# An antibody Fv against bacterial killer suppression protein

The surface this Fv covered on the bacterial killer suppression protein was a patch of strands and loops, where acidic side chains lay beside leucines and a tyrosine. All structures and binding effects described here were inferred by computation, not observed.

Target sequence: MEVLFATRKLQRRLNSMAELRKAYGDPMARKIALRLQQMSAARHLGDLRNLPGRWHELTGDLQDCLACDLAGPYRLIFRPTEESPPRSAGGGLDWSAVDSVTVTDIDDYH

Starting binder: VH: QVQLVESGGGVVQPGRSLRLSCAASGFTFSKSFMHWVRQAPGKGLEWVAVISRNSGYTRYADSVRGRFTISRDNSKNTLFLQVTSLRAEDTAVYYCAKSLPGYEGGFGYWGQGTPVTVSS VL: DIQMTQSPSTLSASVGDRVTITCRASQSVSNLLAWYQQKPGKAPKLLIYKASSLQSGVPSRFSGSGSGTEFTLTISSLQPDDFATYYCQQSKRYPTFGQGTKVDIK

This is the structural model for those sequences.
């Protein structure tokens, strides 16, 4: 699916393995690259739900966002690119309806 | 020790604009999500907007979407709210607020507020 | 959006009374519920987060309970400093607040 970036800094940093290593070091760079490849290869978010990485919706400050695991305590934070994406009957996001995501941050949200 | 100090409020006519500021100290501002919350005279609290630490994520209440813009300058530890096309119903005390760690909501720290009055 | 309804809207109580305030959500908010105290001319102060967790510096006479759609703030023995307005707030979605409960001296 389409993977976009919320800022030019994120786009520059996350689109090159050299820049990833420089910014985050090798273990983190490998995890980030893996998560981005999983996103790019998926047809929609539904394909990610059961993959390694604990792909899940967030609440609170980030109620429109999702996360997946990186190295250590860090998470990749992203959202559906569409501002008002379809919801499922349970009120959560309809994952099979999301085919474009925007990466917003890499954070230790503990 | 956490301090949030709002400024830039005042009395303005409908259709005019203001820029509200919030000066932050006593915490790592550049790692915190920041919010604006308002309270009309004699009324309850209304959430207005949120901004992520790198400004890559912003959201607005429906009542202000398209008219208000949240922003931040991490080099100056300052949060902003540009308020435009002001209406009588925008009359309120505007607070900046810091959420608790973990992104689960809860506004742990508030400023004292800056009043905005929209009247002809 | 999730509507938050508090009850009662006002109550009168004496120092030493046990005070209970209820907050109801129009849909489940899990445990993502906060309680605030506000005095006239002052900003709100966080008391309880995640339904039952006491914020640092808040007296232990304040407690919170509930999950899903129904939540309670309890003041076990009301003190003079506790006469104020109390608000609940959910953070499952866009934050919304209850209309407030004013606690007055009897």
């Amino acid at each position: 699916m389409e993977v976009l970036f919320a800022t030019r800094k994120l786009q520059r940093r996350l689109n090159s393995m050299a820049e990833l290593r420089k910014a985050y070091g090798d273990p983190m760079a490998r995890k980030i690259a893996l998560r981005l490849q999983q996103m790019s290869a998926a047809r929609h978010l539904g394909d990610l739900r059961n993959l390694p990485g604990r792909w899940h919706e967030l609440t609170g400050d980030l109620q429109d966002c999702l996360a997946c695991d990186l190295a250590g305590p860090y998470r990749l934070i992203f959202r559906p690119t569409e501002e008002s994406p379809p919801r499922s009957a349970g009120g959560g996001l309809d994952w099979s309806a999301v085919d474009s995501v925007t990466v917003t941050d890499i954070d230790d949200y503990h | 020790q956490v301090q949030l100090v709002e400024s830039g409020g005042g009395v303005v006519q409908p259709g005019r604009s203001l820029r509200l500021s919030c000066a932050a100290s006593g915490f790592t501002f550049s790692k915190s999500f920041m919010h604006w919350v308002r309270q009309a005279p004699g009324k309850g609290l209304e959430w207005v907007a949120v901004i992520s630490r790198n400004s890559g994520y912003t959201r607005y209440a429906d009542s202000v979407r398209g008219r208000f813009t949240i922003s931040r300058d991490n080099s100056k530890n300052t949060l902003f709210l540009q308020v435009t096309s002001l209406r009588a119903e925008d009359t309120a005390v505007y607070y900046c607020a810091k959420s608790l760690p973990g992104y689960e909501g809860g506004f742990g720290y508030w400023g004292q507020g800056t009043p905005v009055t929209v009247s002809s | 959006d999730i509507q938050m309804t508090q009850s009662p809207s006002t109550l009168s109580a004496s120092v030493g009374d046990r005070v209970t305030i209820t907050c109801r959500a129009s849909q489940s908010v899990s445990n993502l519920l906060a309680w605030y105290q506000q005095k006239p001319g002052k900003a709100p102060k966080l008391l309880i987060y995640k339904a039952s967790s006491l914020q640092s510096g808040v007296p232990s006479r304040f407690s919170g309970s509930g999950s899903g759609t129904e939540f309670t703030l309890t003041i076990s023995s009301l003190q003079p400093d506790d006469f104020a307005t109390y608000y609940c707030q959910q953070s499952k979605r866009y934050p919304t607040f209850g209309q407030g409960t004013k606690v007055d001296i009897k």

Numbering is sequential along each chain, and binder residues are marked VH or VL. Each trial was built on the baseline, the best design up to that point.

## The CDR-L3 edge and the Asp61 loop of the target

After VL Arg93→Asn, the binder was predicted to hold the target more loosely than the baseline did. The arginine had hydrogen-bonded to the backbone of target Gly91, despite lying near the like charge of target Arg87. The variant could not be placed reliably, but the shorter side chain may have lost that reach.

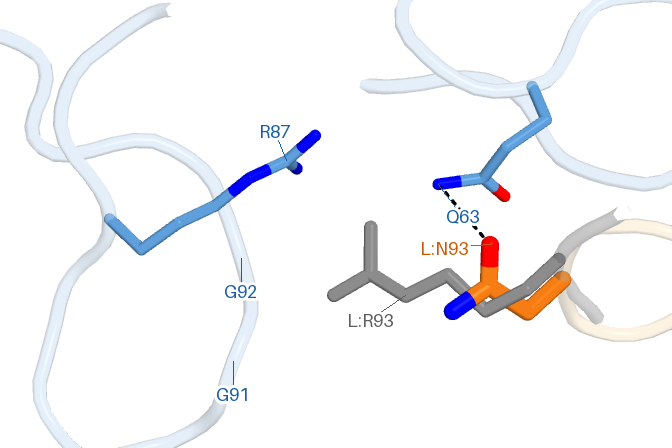
VL Arg93→Asn near target Arg87 and Gly91, with the old side chain gray, the new one orange and target residues blue. These views use one predicted model apiece and draw its polar contacts as dashes; the text follows the consensus of the predictions, so the two can differ.

With VH Val50→Trp in place, the binder was expected to underperform the baseline. This CDR-H2 valine had only grazed target Asp61. No dependable pose emerged with tryptophan, whose bulk perhaps crowded the loop.

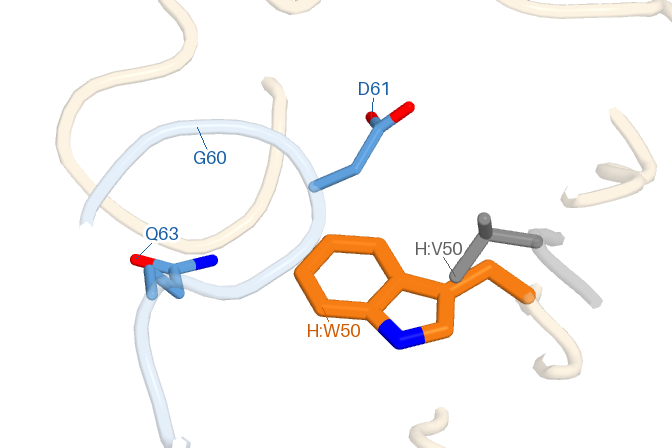
VH Val50→Trp beside target Gly60, Asp61 and Gln63.

## The VH loops across the target's strands

In the variant with VH Phe33→Tyr, VH Tyr57→Arg and VH Leu100→His, predicted recognition was poorer. VH Phe33 had rested against target Asp61 and Leu62, and VH Tyr57 against target Leu62, Asp64 and Cys65, while VH Leu100 had no lasting contact. More polar groups may have disturbed that packing, but the new pose was uncertain and no swap could be singled out.

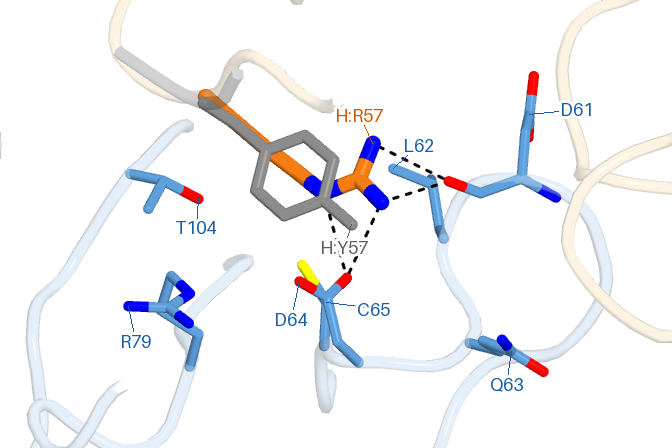
VH Tyr57→Arg with target Leu62, Asp64, Cys65 and Arg79.

Carrying VH Asn54→Arg, VH Leu100→Ile and VL Pro95→Ser, the binder formed a weaker modelled interaction than the baseline. Only VH Asn54 had engaged the target steadily, through a hydrogen bond to the backbone of Thr104. Losing it was a plausible cause, though the swaps came together and left the pose unresolved.

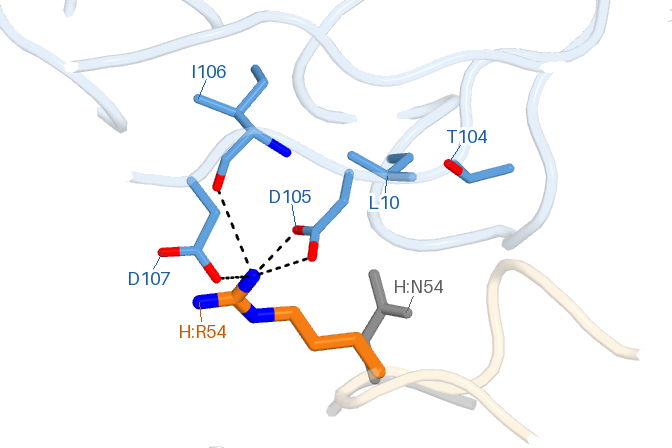
VH Asn54→Arg alongside target Thr104, Asp105 and Ile106.

For VH Arg53→His, VH Tyr103→Leu and VL Arg93→Leu together, the computed binding verdict was unfavorable. VH Arg53 had formed salt bridges with target Asp105 and Asp107, VH Tyr103 had hydrogen-bonded to target Asp61 and Asp107, and VL Arg93 had reached target Gly91. The variant gave up much of this polar chemistry at once and found no convincing pose, so the starting design remained the baseline.

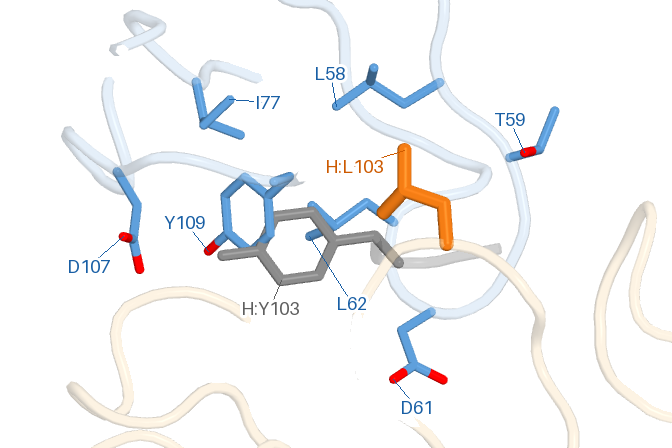
VH Tyr103→Leu among target Asp61, Leu62, Asp107 and Tyr109.

With VH Tyr103→Leu alone, the predicted grip was tighter than before, and this became the baseline. The CDR-H3 tyrosine had lain against target Asp61, Leu62, Asp107 and Tyr109. Leucine instead nestled among target Leu58, Leu62 and Tyr109 and made a backbone hydrogen bond with target Thr59, suggesting that this hydrophobic patch suited a branched aliphatic group. Elsewhere, VH Tyr57 gained a hydrogen bond to target Asp64, and VH Gly102 a backbone one to target Tyr109. The previous trial's loss therefore probably involved one or both arginine swaps.

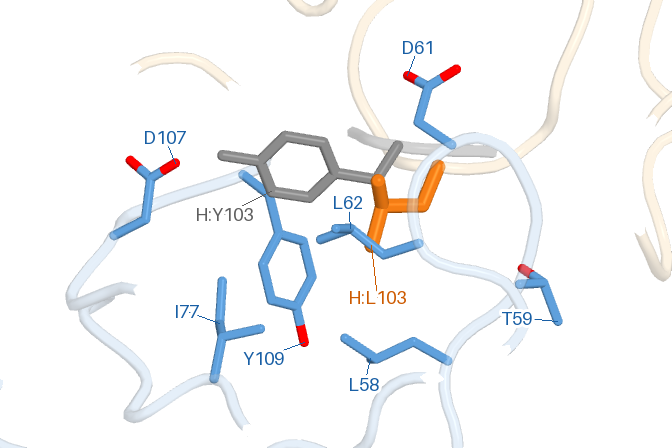
VH Tyr103→Leu among target Leu58, Thr59, Leu62 and Tyr109.

## CDR-H2 and target Asp64

After VH Tyr57→Phe, the binder was predicted to hold on far more loosely than the baseline. The tyrosine had covered target Leu62, Asp64, Cys65 and Thr104, with a hydrogen bond to Asp64. Phenylalanine lacks only the hydroxyl, yet gave no reliable pose, which suggested that the bond mattered in this baseline.

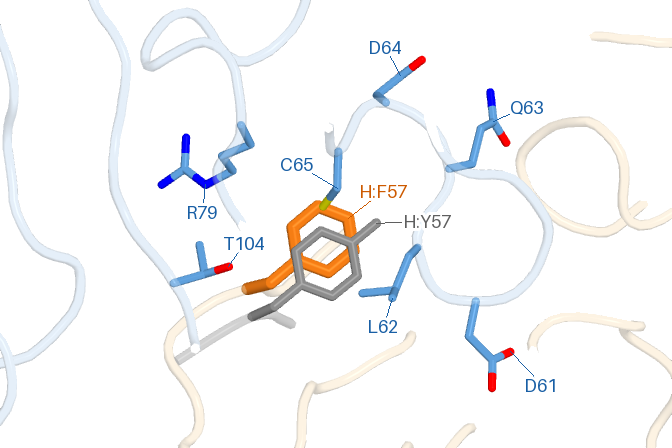
VH Tyr57→Phe facing target Leu62, Asp64, Cys65 and Thr104.

With VH Tyr57→Trp in place, the modelled binder fell far short of the baseline. Tryptophan kept an aromatic surface, but its placement was uncertain. The larger ring may have fitted poorly between target Leu62 and Thr104 or failed to replace the bond to target Asp64.

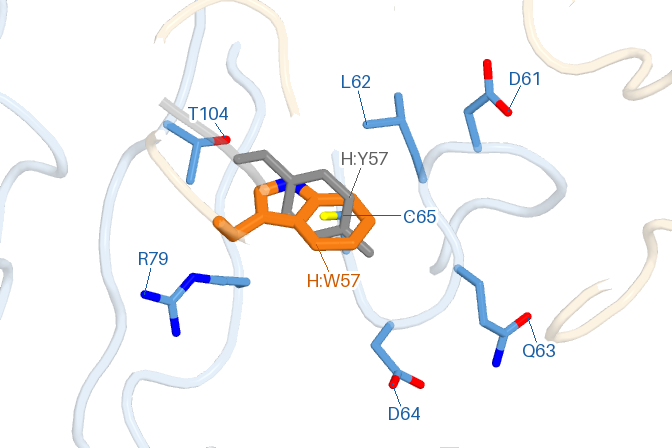
VH Tyr57→Trp facing target Leu62, Asp64, Cys65 and Thr104.

In the VH Arg59→Tyr variant, predicted recognition was much poorer. The arginine had formed a salt bridge with target Asp64 while sitting near target Arg79. Neutral tyrosine yielded no trustworthy pose, so the attraction had probably outweighed the nearby repulsion.

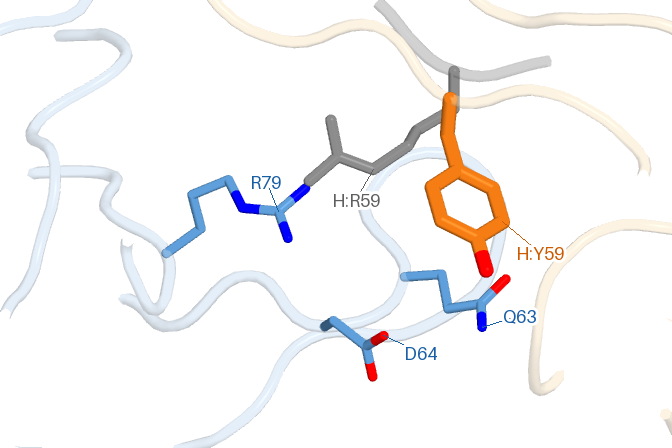
VH Arg59→Tyr near target Gln63, Asp64 and Arg79.

## CDR-H3 and the target's leucine patch

Carrying VH Leu103→Gly, the binder was computed to interact far more weakly than the baseline. Glycine left no side chain to meet target Leu58, Leu62 and Tyr109, and the pose was ill defined. Lost packing, a more flexible loop or both could account for this.

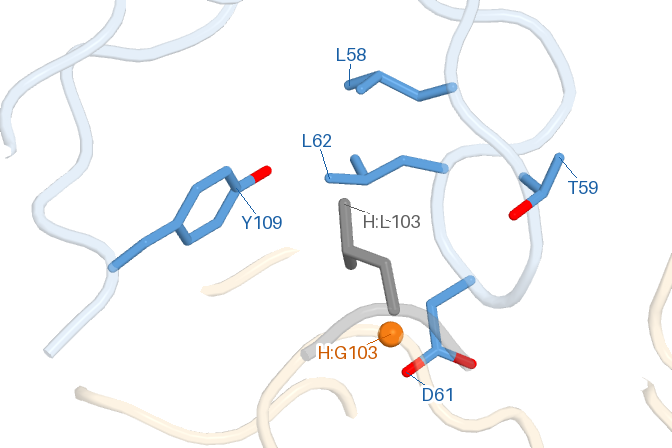
VH Leu103→Gly with target Leu58, Leu62 and Tyr109.

For VH Pro101→Leu, VH Leu103→Phe and VL Tyr94→Leu, the predicted binding verdict was strongly unfavorable. VH Pro101 had just brushed target Tyr109, VH Leu103 had occupied the leucine patch, and VL Tyr94 had leaned on target Gln63. A bulkier ring in the patch or the loss of proline's rigidity might have hurt, but no clear pose emerged and the effects were inseparable.

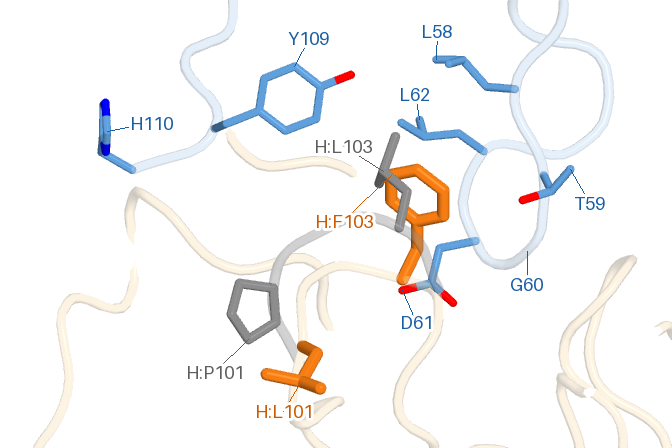
VH Leu103→Phe and VH Pro101→Leu near target Leu58, Leu62 and Tyr109.

With VH Asn54→Arg, VH Leu103→Tyr and VL Ser53→Asn, the expected grip was far looser than before. VH Asn54 had hydrogen-bonded to target Thr104 and Asp105, whereas VL Ser53 in CDR-L2 had no consistent partner. The variant could not be positioned with confidence. Undoing the earlier leucine gain probably contributed, though the VH Asn54 swap may have too.

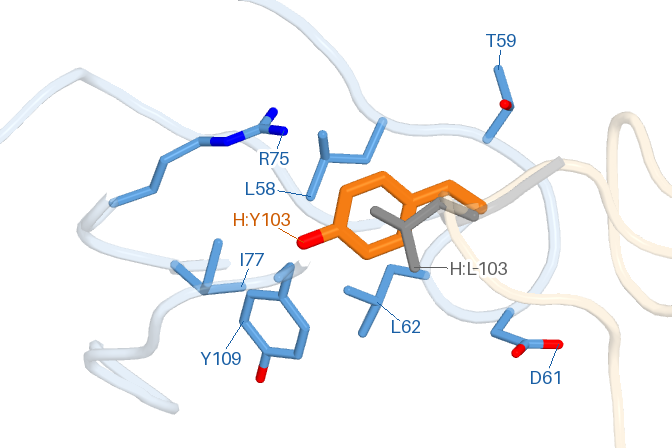
VH Leu103→Tyr with target Leu58, Leu62 and Tyr109.

## CDR-H2 and CDR-H1 at the target's aspartates

After VH Arg53→Gly, the binder was predicted to hold the target much more loosely. In this baseline the arginine had lain against target Asp107, formed a salt bridge with it and hydrogen-bonded to the backbone of target Asp108. Glycine offered neither charge nor reach and gave no secure pose, suggesting that this acidic stretch favored a long, positive partner.

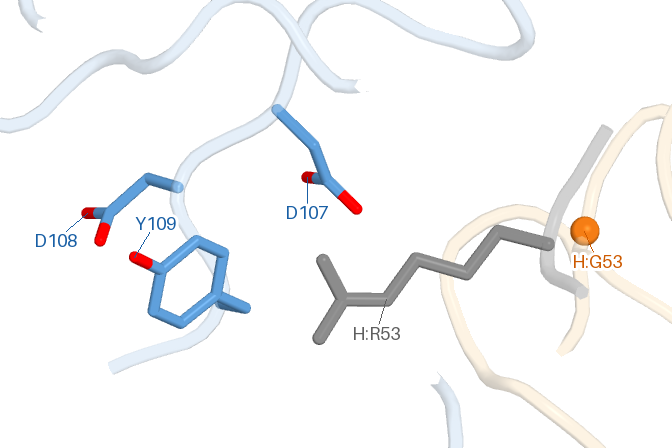
VH Arg53→Gly, overlaid on the earlier design's pose, with target Asp107, Asp108 and Tyr109.

With VH Phe33→His in place, the binder was predicted to outbind the baseline by a wide margin, and replaced it. The CDR-H1 histidine met target Asp61 and Leu62 just as phenylalanine had. Elsewhere, VH His35 gained packing against target Asp61 and VL Arg93 regained its bond to target Gly91, while VH Gly102 lost its bond to target Tyr109. A smaller, polar ring may suit the aspartate, but the contacts did not explain so large a gain.

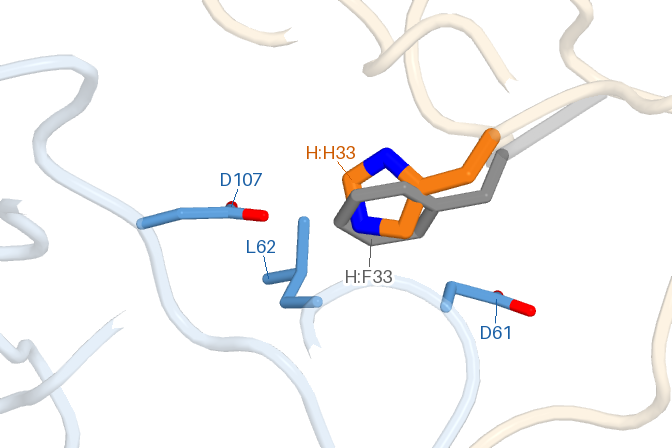
VH Phe33→His beside target Asp61, Leu62 and Asp107.

## Around target Cys65 and Gln63

In the VH Tyr57→Asn variant, computed recognition was far poorer. The tyrosine had packed against target Leu62, Asp64, Cys65 and Arg79 and hydrogen-bonded to Asp64. Asparagine touched target Cys65 and Thr104 and hydrogen-bonded to target Arg79 and Thr104, but lost the Leu62 and Asp64 contacts. The new bonds apparently could not make up for the ring's coverage.

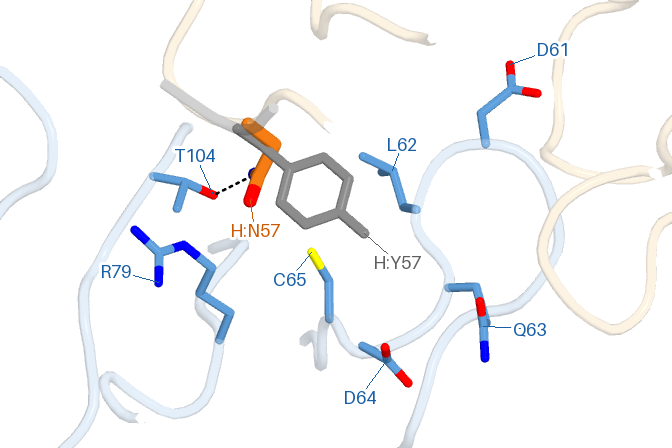
VH Tyr57→Asn with target Leu62, Cys65, Arg79 and Thr104.

Carrying VH Tyr57→Phe, VH Pro101→Lys and VL Tyr94→Lys, the binder formed a stronger predicted interaction than the baseline, and all three swaps were kept. VH Phe57 lay against target Leu62, Cys65, Arg79 and Thr104 without the bond to Asp64. VL Lys94 preserved the contact with target Gln63, VH Lys101 had no steady partner, and VH Gly102 gained a backbone hydrogen bond with target Asp61. The lysines may have complemented the acidic surface, but no swap could be credited alone. Since VH Tyr57→Phe had fared badly earlier, its effect seemed to depend on the rest of the binder.

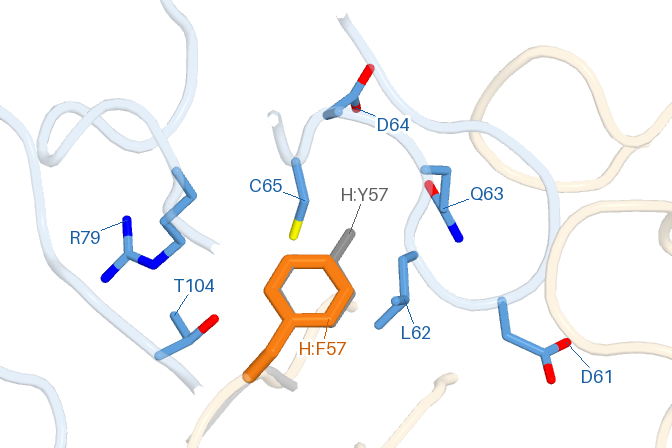
VH Tyr57→Phe with target Leu62, Cys65, Arg79 and Thr104.

## The whole interface

The best design combined VH Phe33→His, VH Tyr57→Phe, VH Pro101→Lys, VH Tyr103→Leu and VL Tyr94→Lys. It was predicted to bind far better than the start, with a confidently modelled interface.

Final binder: VH: QVQLVESGGGVVQPGRSLRLSCAASGFTFSKSHMHWVRQAPGKGLEWVAVISRNSGFTRYADSVRGRFTISRDNSKNTLFLQVTSLRAEDTAVYYCAKSLKGLEGGFGYWGQGTPVTVSS VL: DIQMTQSPSTLSASVGDRVTITCRASQSVSNLLAWYQQKPGKAPKLLIYKASSLQSGVPSRFSGSGSGTEFTLTISSLQPDDFATYYCQQSKRKPTFGQGTKVDIK

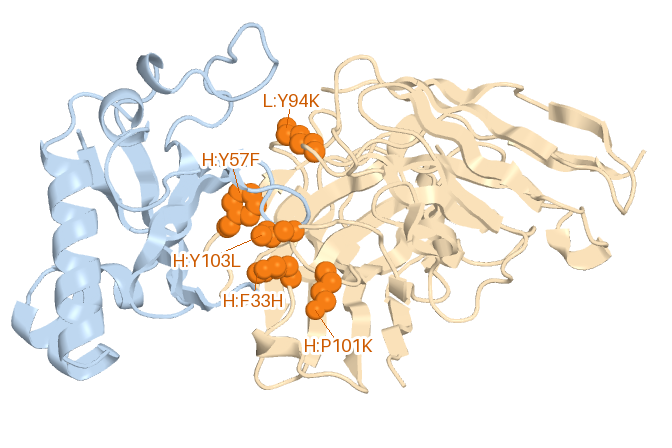
The final complex, with the target pale blue, the binder pale orange and side chains that differ from the start as orange spheres.

The predictions favored a binder that surrounded target Asp61 with compact polar side chains: histidines at VH 33 and VH 35, and serine at VH 99. Beside them, leucine at VH 103 suited the patch of target Leu58, Leu62 and Tyr109 better than tyrosine or glycine. Arginines at VH 53 and VH 59 paired with the acidic groups around target Asp107 and Asp64, while VH Asn54 and VL Arg93 bonded to the target's backbone. VH 57 did best with a six-membered aromatic ring, either tyrosine or, only in the final combination, phenylalanine.

The predictions argued against removing those arginines, putting tryptophan at VH 50 or VH 57, and shrinking VH 57 to asparagine or VH 103 to glycine.